Student: The site has a phenylalanine in one of its helices, with charged residues nearby. The target is FlaF, a flagellar protein from Aquisalinus, and the design is an 88-residue minibinder.

Target: MYNSGLAAKAYATSNRETASGKQIELKVFSSITARIAAADTDTVGGFAELAEAMHENVRLWNIIAVDVVDSDNQLSQDLRGMLLQLADFTSRHTMKVLRGEASRDVLVDINKAMIGGLSGIVPDAEEAA

Starting binder: ESVIARFLRGDEELDDEDLEEILAYLAETDPDNPTVRKLYRKFVRDDVEIDVSDLRELFRYFDENDIDPVEALEILEAVLRKARRRRR

Here is the predicted structure of the unmutated complex.
């Protein structure tokens, strides 16, 4: 029952958003994930950067939670349930990380699954003249 | 409108006055909590340096009191923003 990354990837590849919208999502997830991974928690400045990035991550997953309760999307009930649990997990785990009681790595891994799914849908732009 | 577009537009930023009000509310609601008293004194009354251990203790306070994680993060960001400005 530990397929958080699979649920994230399924959401990323689902027919819930346009290709251009998913390109924006890819940029946002990539930026947030890199900031979470790189932050130096041994300094106040690095802790601040982690907290800001994790706040943005929680808000992003809350937006996903709102989206999956929307009756207009075509996600299965099982996928909706897993994504709601994942958004809740993200919020709770973020608090543990900021308390110094858990590692940020699982949040990075979840977001990488989303990035992988989004990258598969949004190929590189053609080399334009 | 896309989900991400709403995210990029919707920011409810806490300023220093909002933070003072929140910390005063917490100090009034749980006046014997040493973390709340310590941070209120450091942030509002004194120019005392806040370190990472203070911030982690604040998050333990938020968790112990079932404060919403998004609200807790907003409060933390306001505290850190003020701390950065005082060091600059």
């Amino acid at each position: 029952m530990y397929n958080s990354g699979l649920a994230a990837k399924a959401y990323a590849t689902s027919n819930r958003e346009t290709a251009s919208g998913k390109q924006i999502e890819l940029k946002v997830f990539s930026s947030i994930t890199a900031r979470i991974a790189a932050a130096d928690t041994d300094t106040v400045g690095g802790f601040a950067e982690l907290a800001e990035a994790m706040h943005e991550n929680v808000r992003l997953w809350n937006i996903i939670a709102v989206d999956v309760v929307d009756s207009d999307n075509q996600l299965s009930q099982d996928l909706r349930g897993m994504l709601l649990q994942l958004a809740d997990f993200t919020s709770r785990h973020t608090m543990k990380v900021l308390r110094g009681e858990a590692s940020r790595d699982v949040l990075v891994d979840i977001n990488k699954a989303m990035i992988g799914g989004l990258s598969g849908i949004v190929p590189d732009a053609e080399e334009a003249a | 409108e896309s989900v991400i577009a709403r995210f990029l537009r919707g920011d409810e930023e806490l300023d220093d006055e909002d933070l003072e009000e929140i910390l005063a509310y917490l100090a009034e609601t749980d006046p014997d909590n040493p973390t709340v008293r310590k941070l209120y004194r450091k942030f509002v009354r004194d120019d005392v340096e806040i370190d990472v251990s203070d911030l982690r203790e604040l998050f333990r306070y938020f968790d112990e009191n079932d404060i919403d994680p998004v609200e807790a993060l907003e409060i933390l960001e306001a505290v850190l923003r003020k701390a950065r400005r005082r060091r600059r």

Tutor: Every structure and effect we discuss is computed, and none is confirmed by experiment. The starting binder, our working design for now, cannot be placed reliably on the target.

Student: Is Phe62His/Arg84Asn a gain-of-affinity pair?

Tutor: No, predicted affinity falls. Both edits put smaller polar side chains in the binder's helices, but neither design docks convincingly, so contacts cannot explain it.

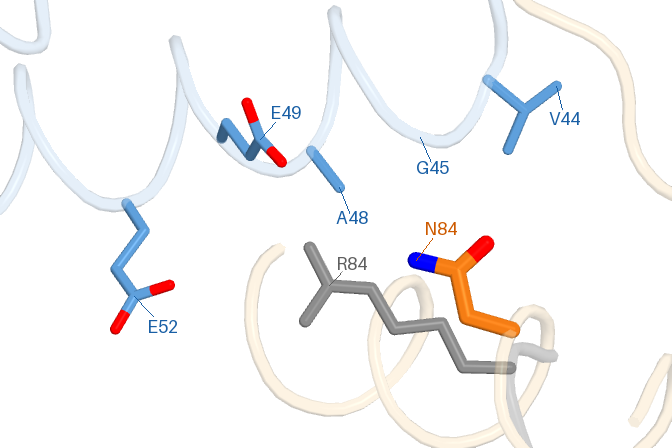
Arg84Asn near target Val44, Ala48 and Glu52, with the old side chain gray, the new one orange and target residues blue. These views use one predicted model apiece and draw its polar contacts as dashes; the discussion ignores those that don't recur across predictions.

Student: Any binding penalty from Arg6Asn/Leu76Glu/Leu80Gln?

Tutor: Yes, a predicted penalty. Making two leucines polar could weaken the binder's fifth helix, though its placement remains too uncertain to tell.

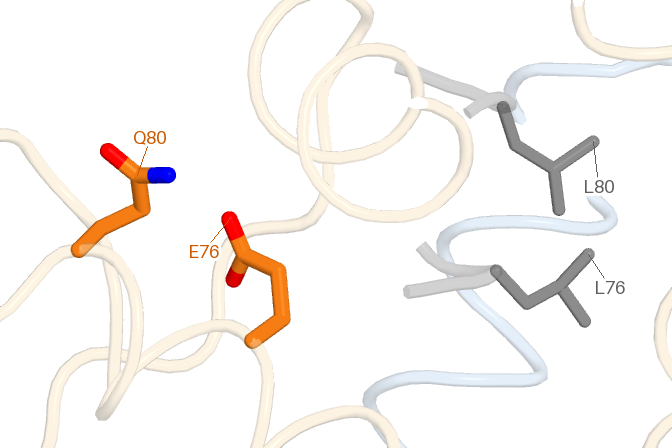
Leu76Glu and Leu80Gln, with the old binder laid onto the new pose and no target residue close enough to draw.

Student: I'm tempted to drop Phe7Tyr/Arg56Gln/Arg60Gln. Would I miss a better binder?

Tutor: No, it is predicted to bind about the same. It adds a hydroxyl and removes two positive charges, still without a dependable pose.

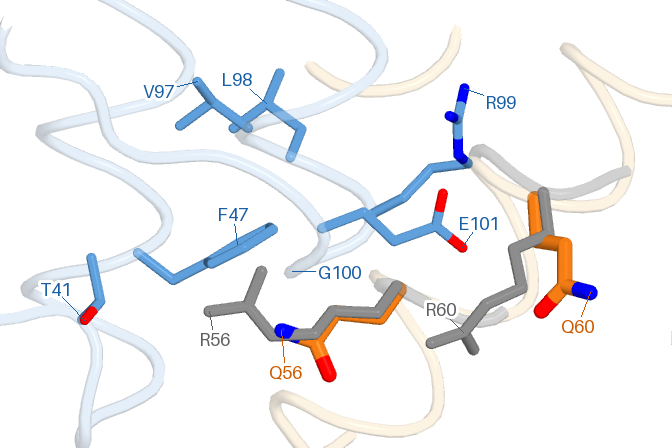
Arg56Gln and Arg60Gln near target Phe47, Arg99 and Glu101.

Student: Does the binder bind better with Arg56Met/Ala72Ile?

Tutor: No, worse in the prediction. Both positions become more hydrophobic, but there are no trustworthy contacts to interpret.

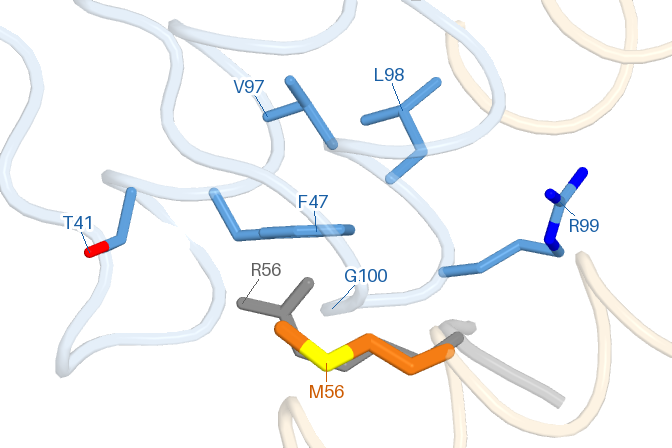
Arg56Met near target Phe47, Leu98 and Arg99.

Student: Does Asp11His/Phe62Val/Leu73Ala gain affinity?

Tutor: No, computed affinity drops. A loop loses an acid and two hydrophobic side chains shrink; with docking unresolved, the cause is unclear.

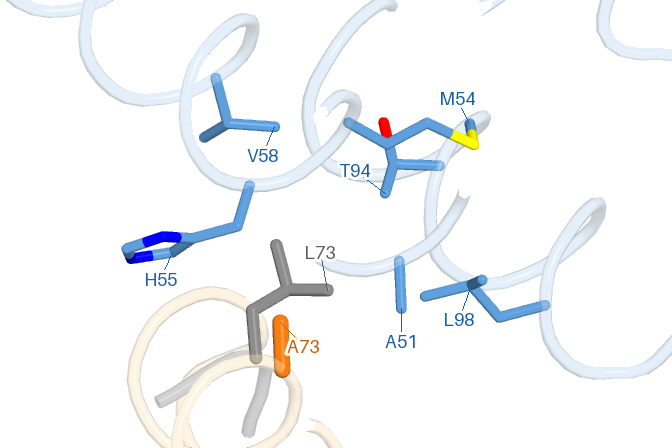
Leu73Ala near target Ala51, Met54, Val58 and Leu98.

Student: Is there a cost to Asp51Asn/Glu77Tyr/Arg87Leu?

Tutor: Yes, modelled binding weakens. Three charges go, from a loop and the fifth helix, and the binder still finds no definite position.

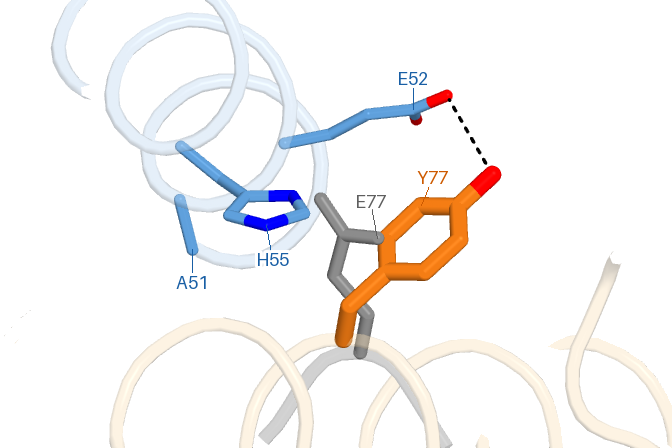
Glu77Tyr near target Ala51, Glu52 and His55.

Student: Would dropping Asp11Gly/Ser53Ala mean missing a better binder?

Tutor: Yes, keep it: predicted binding improves, and it becomes the working design. A credible pose appears, yet the binder's Gly11 only grazes target Arg59, and its Ala53 has no consistent partner. The effect may be indirect, since glycine frees a loop and alanine favors a helix.

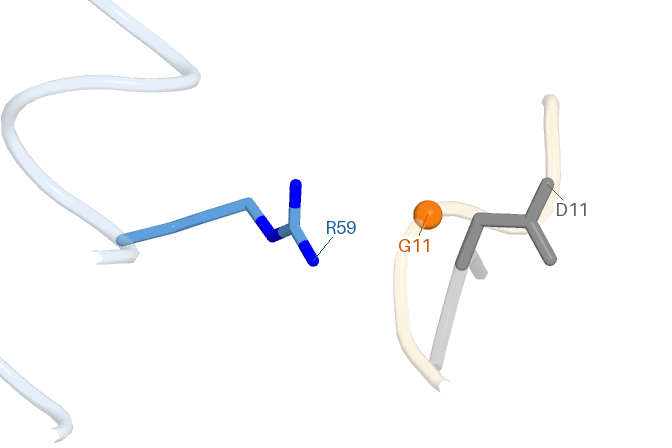
Asp11Gly beside target Arg59.

Student: Is binding better with Arg6Gln/Ile50Leu/Arg84Tyr?

Tutor: No, it is predicted to be far worse, and the pose dissolves. In the working design, Arg6 lies against target Ile63 and pairs with Asp67, Arg84 pairs with target Glu52, and Ile50 just brushes target Val44. Losing two salt bridges is a plausible cause.

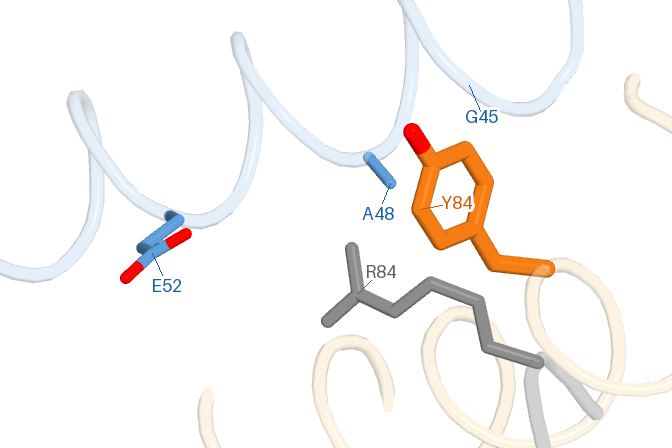
Arg84Tyr near target Gly45, Ala48 and Glu52.

Student: Is Glu74Gln/Arg84Asn a gain in affinity?

Tutor: No, predicted affinity falls sharply, with no reliable docking. The binder's Glu74 rests against target His55, and asparagine at 84 cannot replace the salt bridge to target Glu52. Suspicion again falls on Arg84, though it never changes alone.

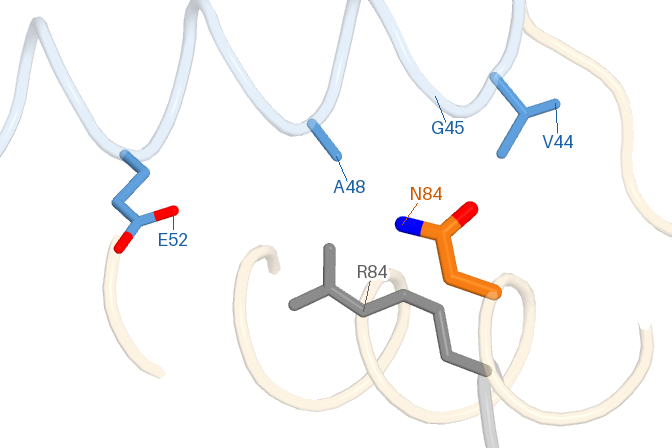
Arg84Asn near target Val44, Ala48 and Glu52.

Student: Any penalty from Arg60His/Phe62Tyr/Glu77Asp?

Tutor: Yes, a large predicted one, and the placement becomes uncertain. The binder's Arg60 hydrogen-bonds to the backbone of target Arg99 and pairs with Glu101. Its Glu77 meets target Glu52 and hydrogen-bonds to His55, while its Phe62 skims target Met95. The shorter histidine and aspartate may not reach their partners.

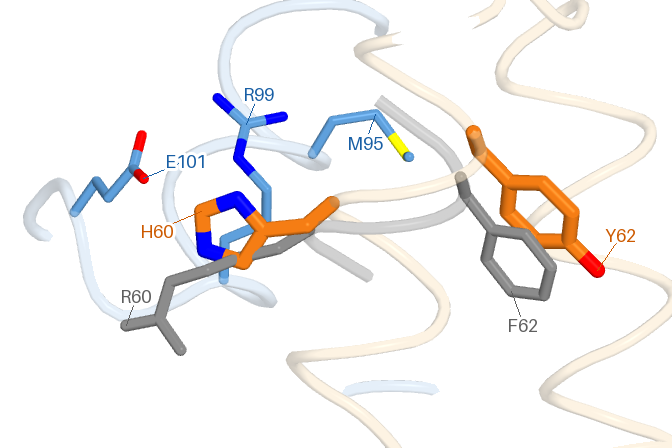
Arg60His and Phe62Tyr near target Met95, Arg99 and Glu101.

Student: Would I miss anything by dropping Phe7Ile/Ile50Lys/Glu74Asp?

Tutor: No, drop it; modelled binding declines steeply and the pose is lost. The binder's Phe7 nestles among target Val28, Glu56, Arg59, Leu60 and Ile63, a space isoleucine probably fills poorly. However, the edits at 50 and 74 could also disturb contacts with target Val44 and His55.

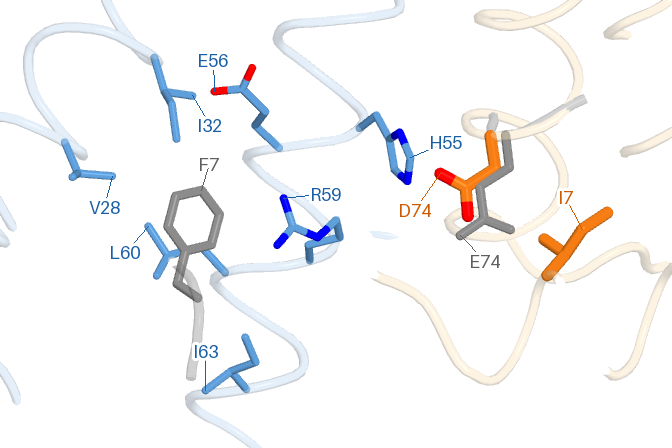
Phe7Ile and Glu74Asp, with the variant laid onto the earlier pose, near target Val28, His55, Arg59 and Ile63.

Student: Does Arg56Gln/Val70Glu/Glu77Val bind better?

Tutor: Yes, better by prediction, so this is the new working design. The binder's Val70 only skirts target His55, Val58 and Asn62, whereas Glu70 lies along Arg59 and hydrogen-bonds to Asn62. Its Val77 stays against target Glu52 and His55, giving up a hydrogen bond but removing an acid beside an acid. Its Gln56 retains target Phe47 and Arg99 but loses backbone hydrogen bonds to Val97 and Leu98. Better charge matching may outweigh those losses.

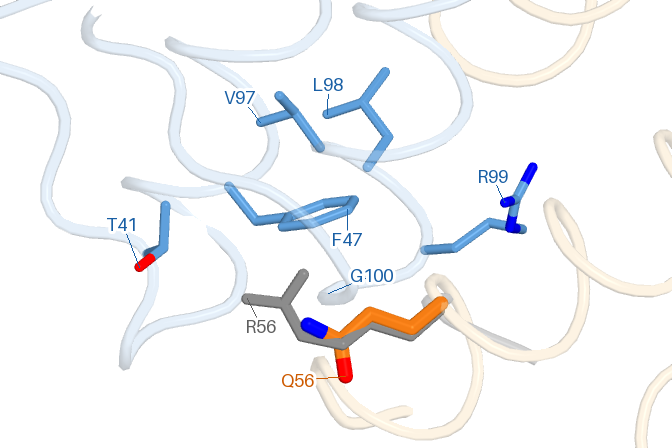
Arg56Gln near target Phe47, Val97, Leu98 and Arg99.

Student: Does Ile4Val/Arg60Glu raise affinity?

Tutor: No, it lowers predicted affinity. The binder's Ile4 touches target Ile24, Glu25 and Val28, while valine reaches only Ile24. At 60, glutamate escapes the like charge of target Arg99 but turns the salt bridge with Glu101 into a likely repulsion. Either edit could be responsible.

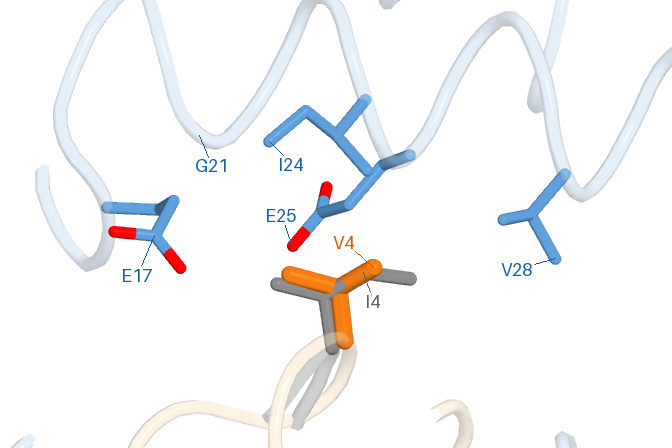
Ile4Val near target Ile24, Glu25 and Val28.

Student: Does Gln56Arg/Phe59Gln carry a penalty?

Tutor: None is predicted, and no bonus either, so the working design stays. Arginine at 56 regains target Gly100 and the hydrogen bond to Leu98's backbone. The binder's Phe59 presses against target Met95 and Leu98, which glutamine hardly reaches. The effects may cancel, or both may be small.

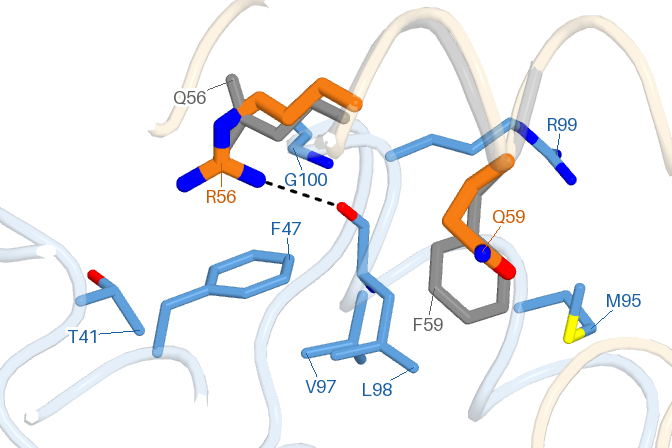
Gln56Arg and Phe59Gln near target Phe47, Met95, Leu98 and Arg99.

Student: I'm inclined to leave out Pro69His/Glu70Asp. Would I lose a better binder?

Tutor: No, expected binding is far weaker, with no settled pose. The binder's Pro69 fits against target Ser91 and Met95, where histidine may be too bulky. Aspartate at 70 keeps the charge but may fall short of target Arg59 and Asn62.

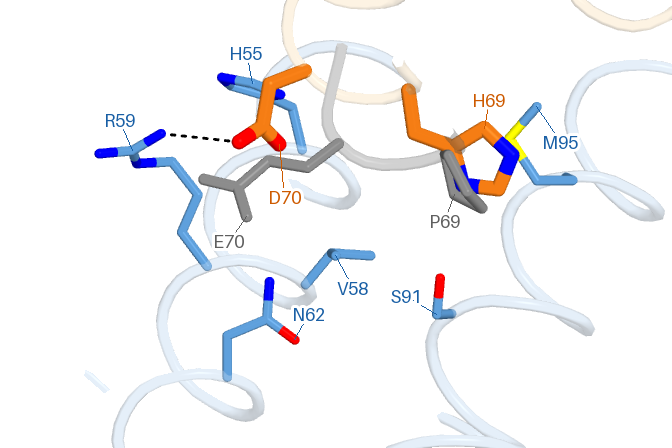
Pro69His and Glu70Asp near target Arg59, Asn62, Ser91 and Met95.

Student: Is the target bound better with Leu55Asp/Phe59Trp?

Tutor: No, far worse in the prediction, and docking becomes unreliable. The binder's Leu55 leans on target Phe47, so aspartate would put a charge against a nonpolar ring. Tryptophan at 59 may also crowd target Met95 and Leu98.

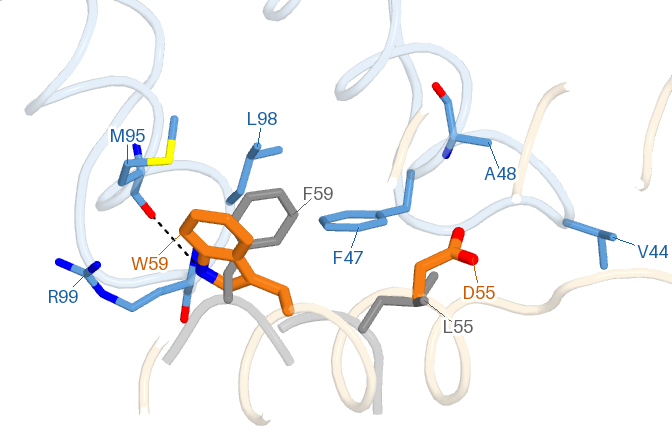
Leu55Asp and Phe59Trp near target Phe47, Met95 and Leu98.

Student: Is Val52Ile/Leu76Ile a gain-of-affinity pair?

Tutor: Yes, predicted affinity improves greatly, and both edits are kept. The binder's Ile52 holds valine's contacts with target Thr43, Val44 and Phe47 and adds Asp42, while its Ile76 lets go of target Ala51. Elsewhere, binder Phe59 gains target Phe47, Glu70 gains Val58, and Val77 loses His55. The helices may seat more snugly, but neither edit can be credited alone.

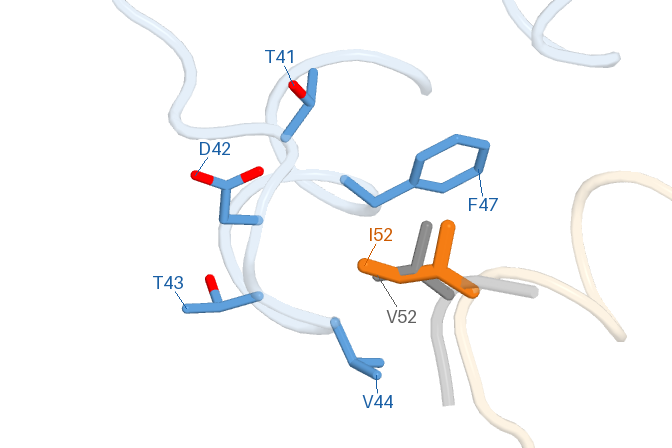
Val52Ile near target Asp42, Thr43, Val44 and Phe47.

Student: Which design is best overall?

Tutor: That one, with a confidently modelled interface and far better predicted binding than the start. It carries Asp11Gly/Val52Ile/Ser53Ala/Arg56Gln/Val70Glu/Leu76Ile/Glu77Val.

Final binder: ESVIARFLRGGEELDDEDLEEILAYLAETDPDNPTVRKLYRKFVRDDVEIDIADLQELFRYFDENDIDPEEALEIIVAVLRKARRRRR

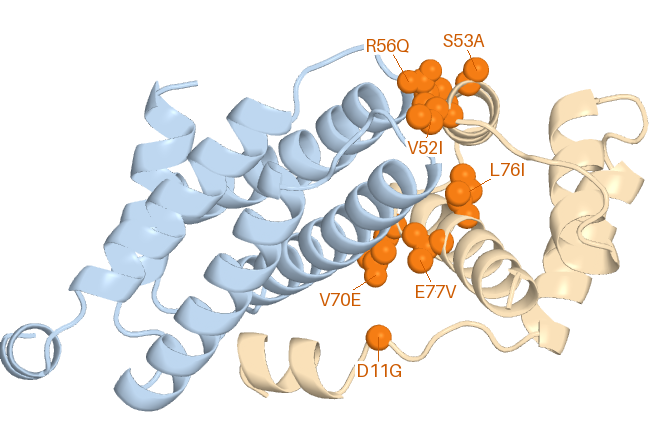
The final complex, with the target pale blue, the binder pale orange and side chains that differ from the start as orange spheres.

Student: So what does this target want from a binder?

Tutor: The predictions favor hydrophobic contact in three places. Target Phe47 is covered by the binder's Ile52, Leu55 and Phe59, with Gln56 alongside, though glutamine at 59 is tolerated together with Arg56. Binder Val3, Ile4 and aromatic Phe7 cover the patch around target Ile24, Val28 and Ile63. Binder Pro69 meets target Met95, and Leu73 sits against target Met54, Val58 and Leu98.

Around these, they favor long, complementary polar side chains: binder Arg81 and Arg84 for target Glu52, Arg60 for target Glu101, and Glu70 for target Arg59 and Asn62. Binder Asp63 pairs with target Arg99, and uncharged Val77 suits the spot beside target Glu52. The glycine at 11 and alanine at 53 are worth keeping together.

Since the edits come in groups, the warnings are inferences: avoid charge at binder position 55, an acid at 60, more bulk at 59 or 69, and smaller side chains at 4, 7, 70 or 84.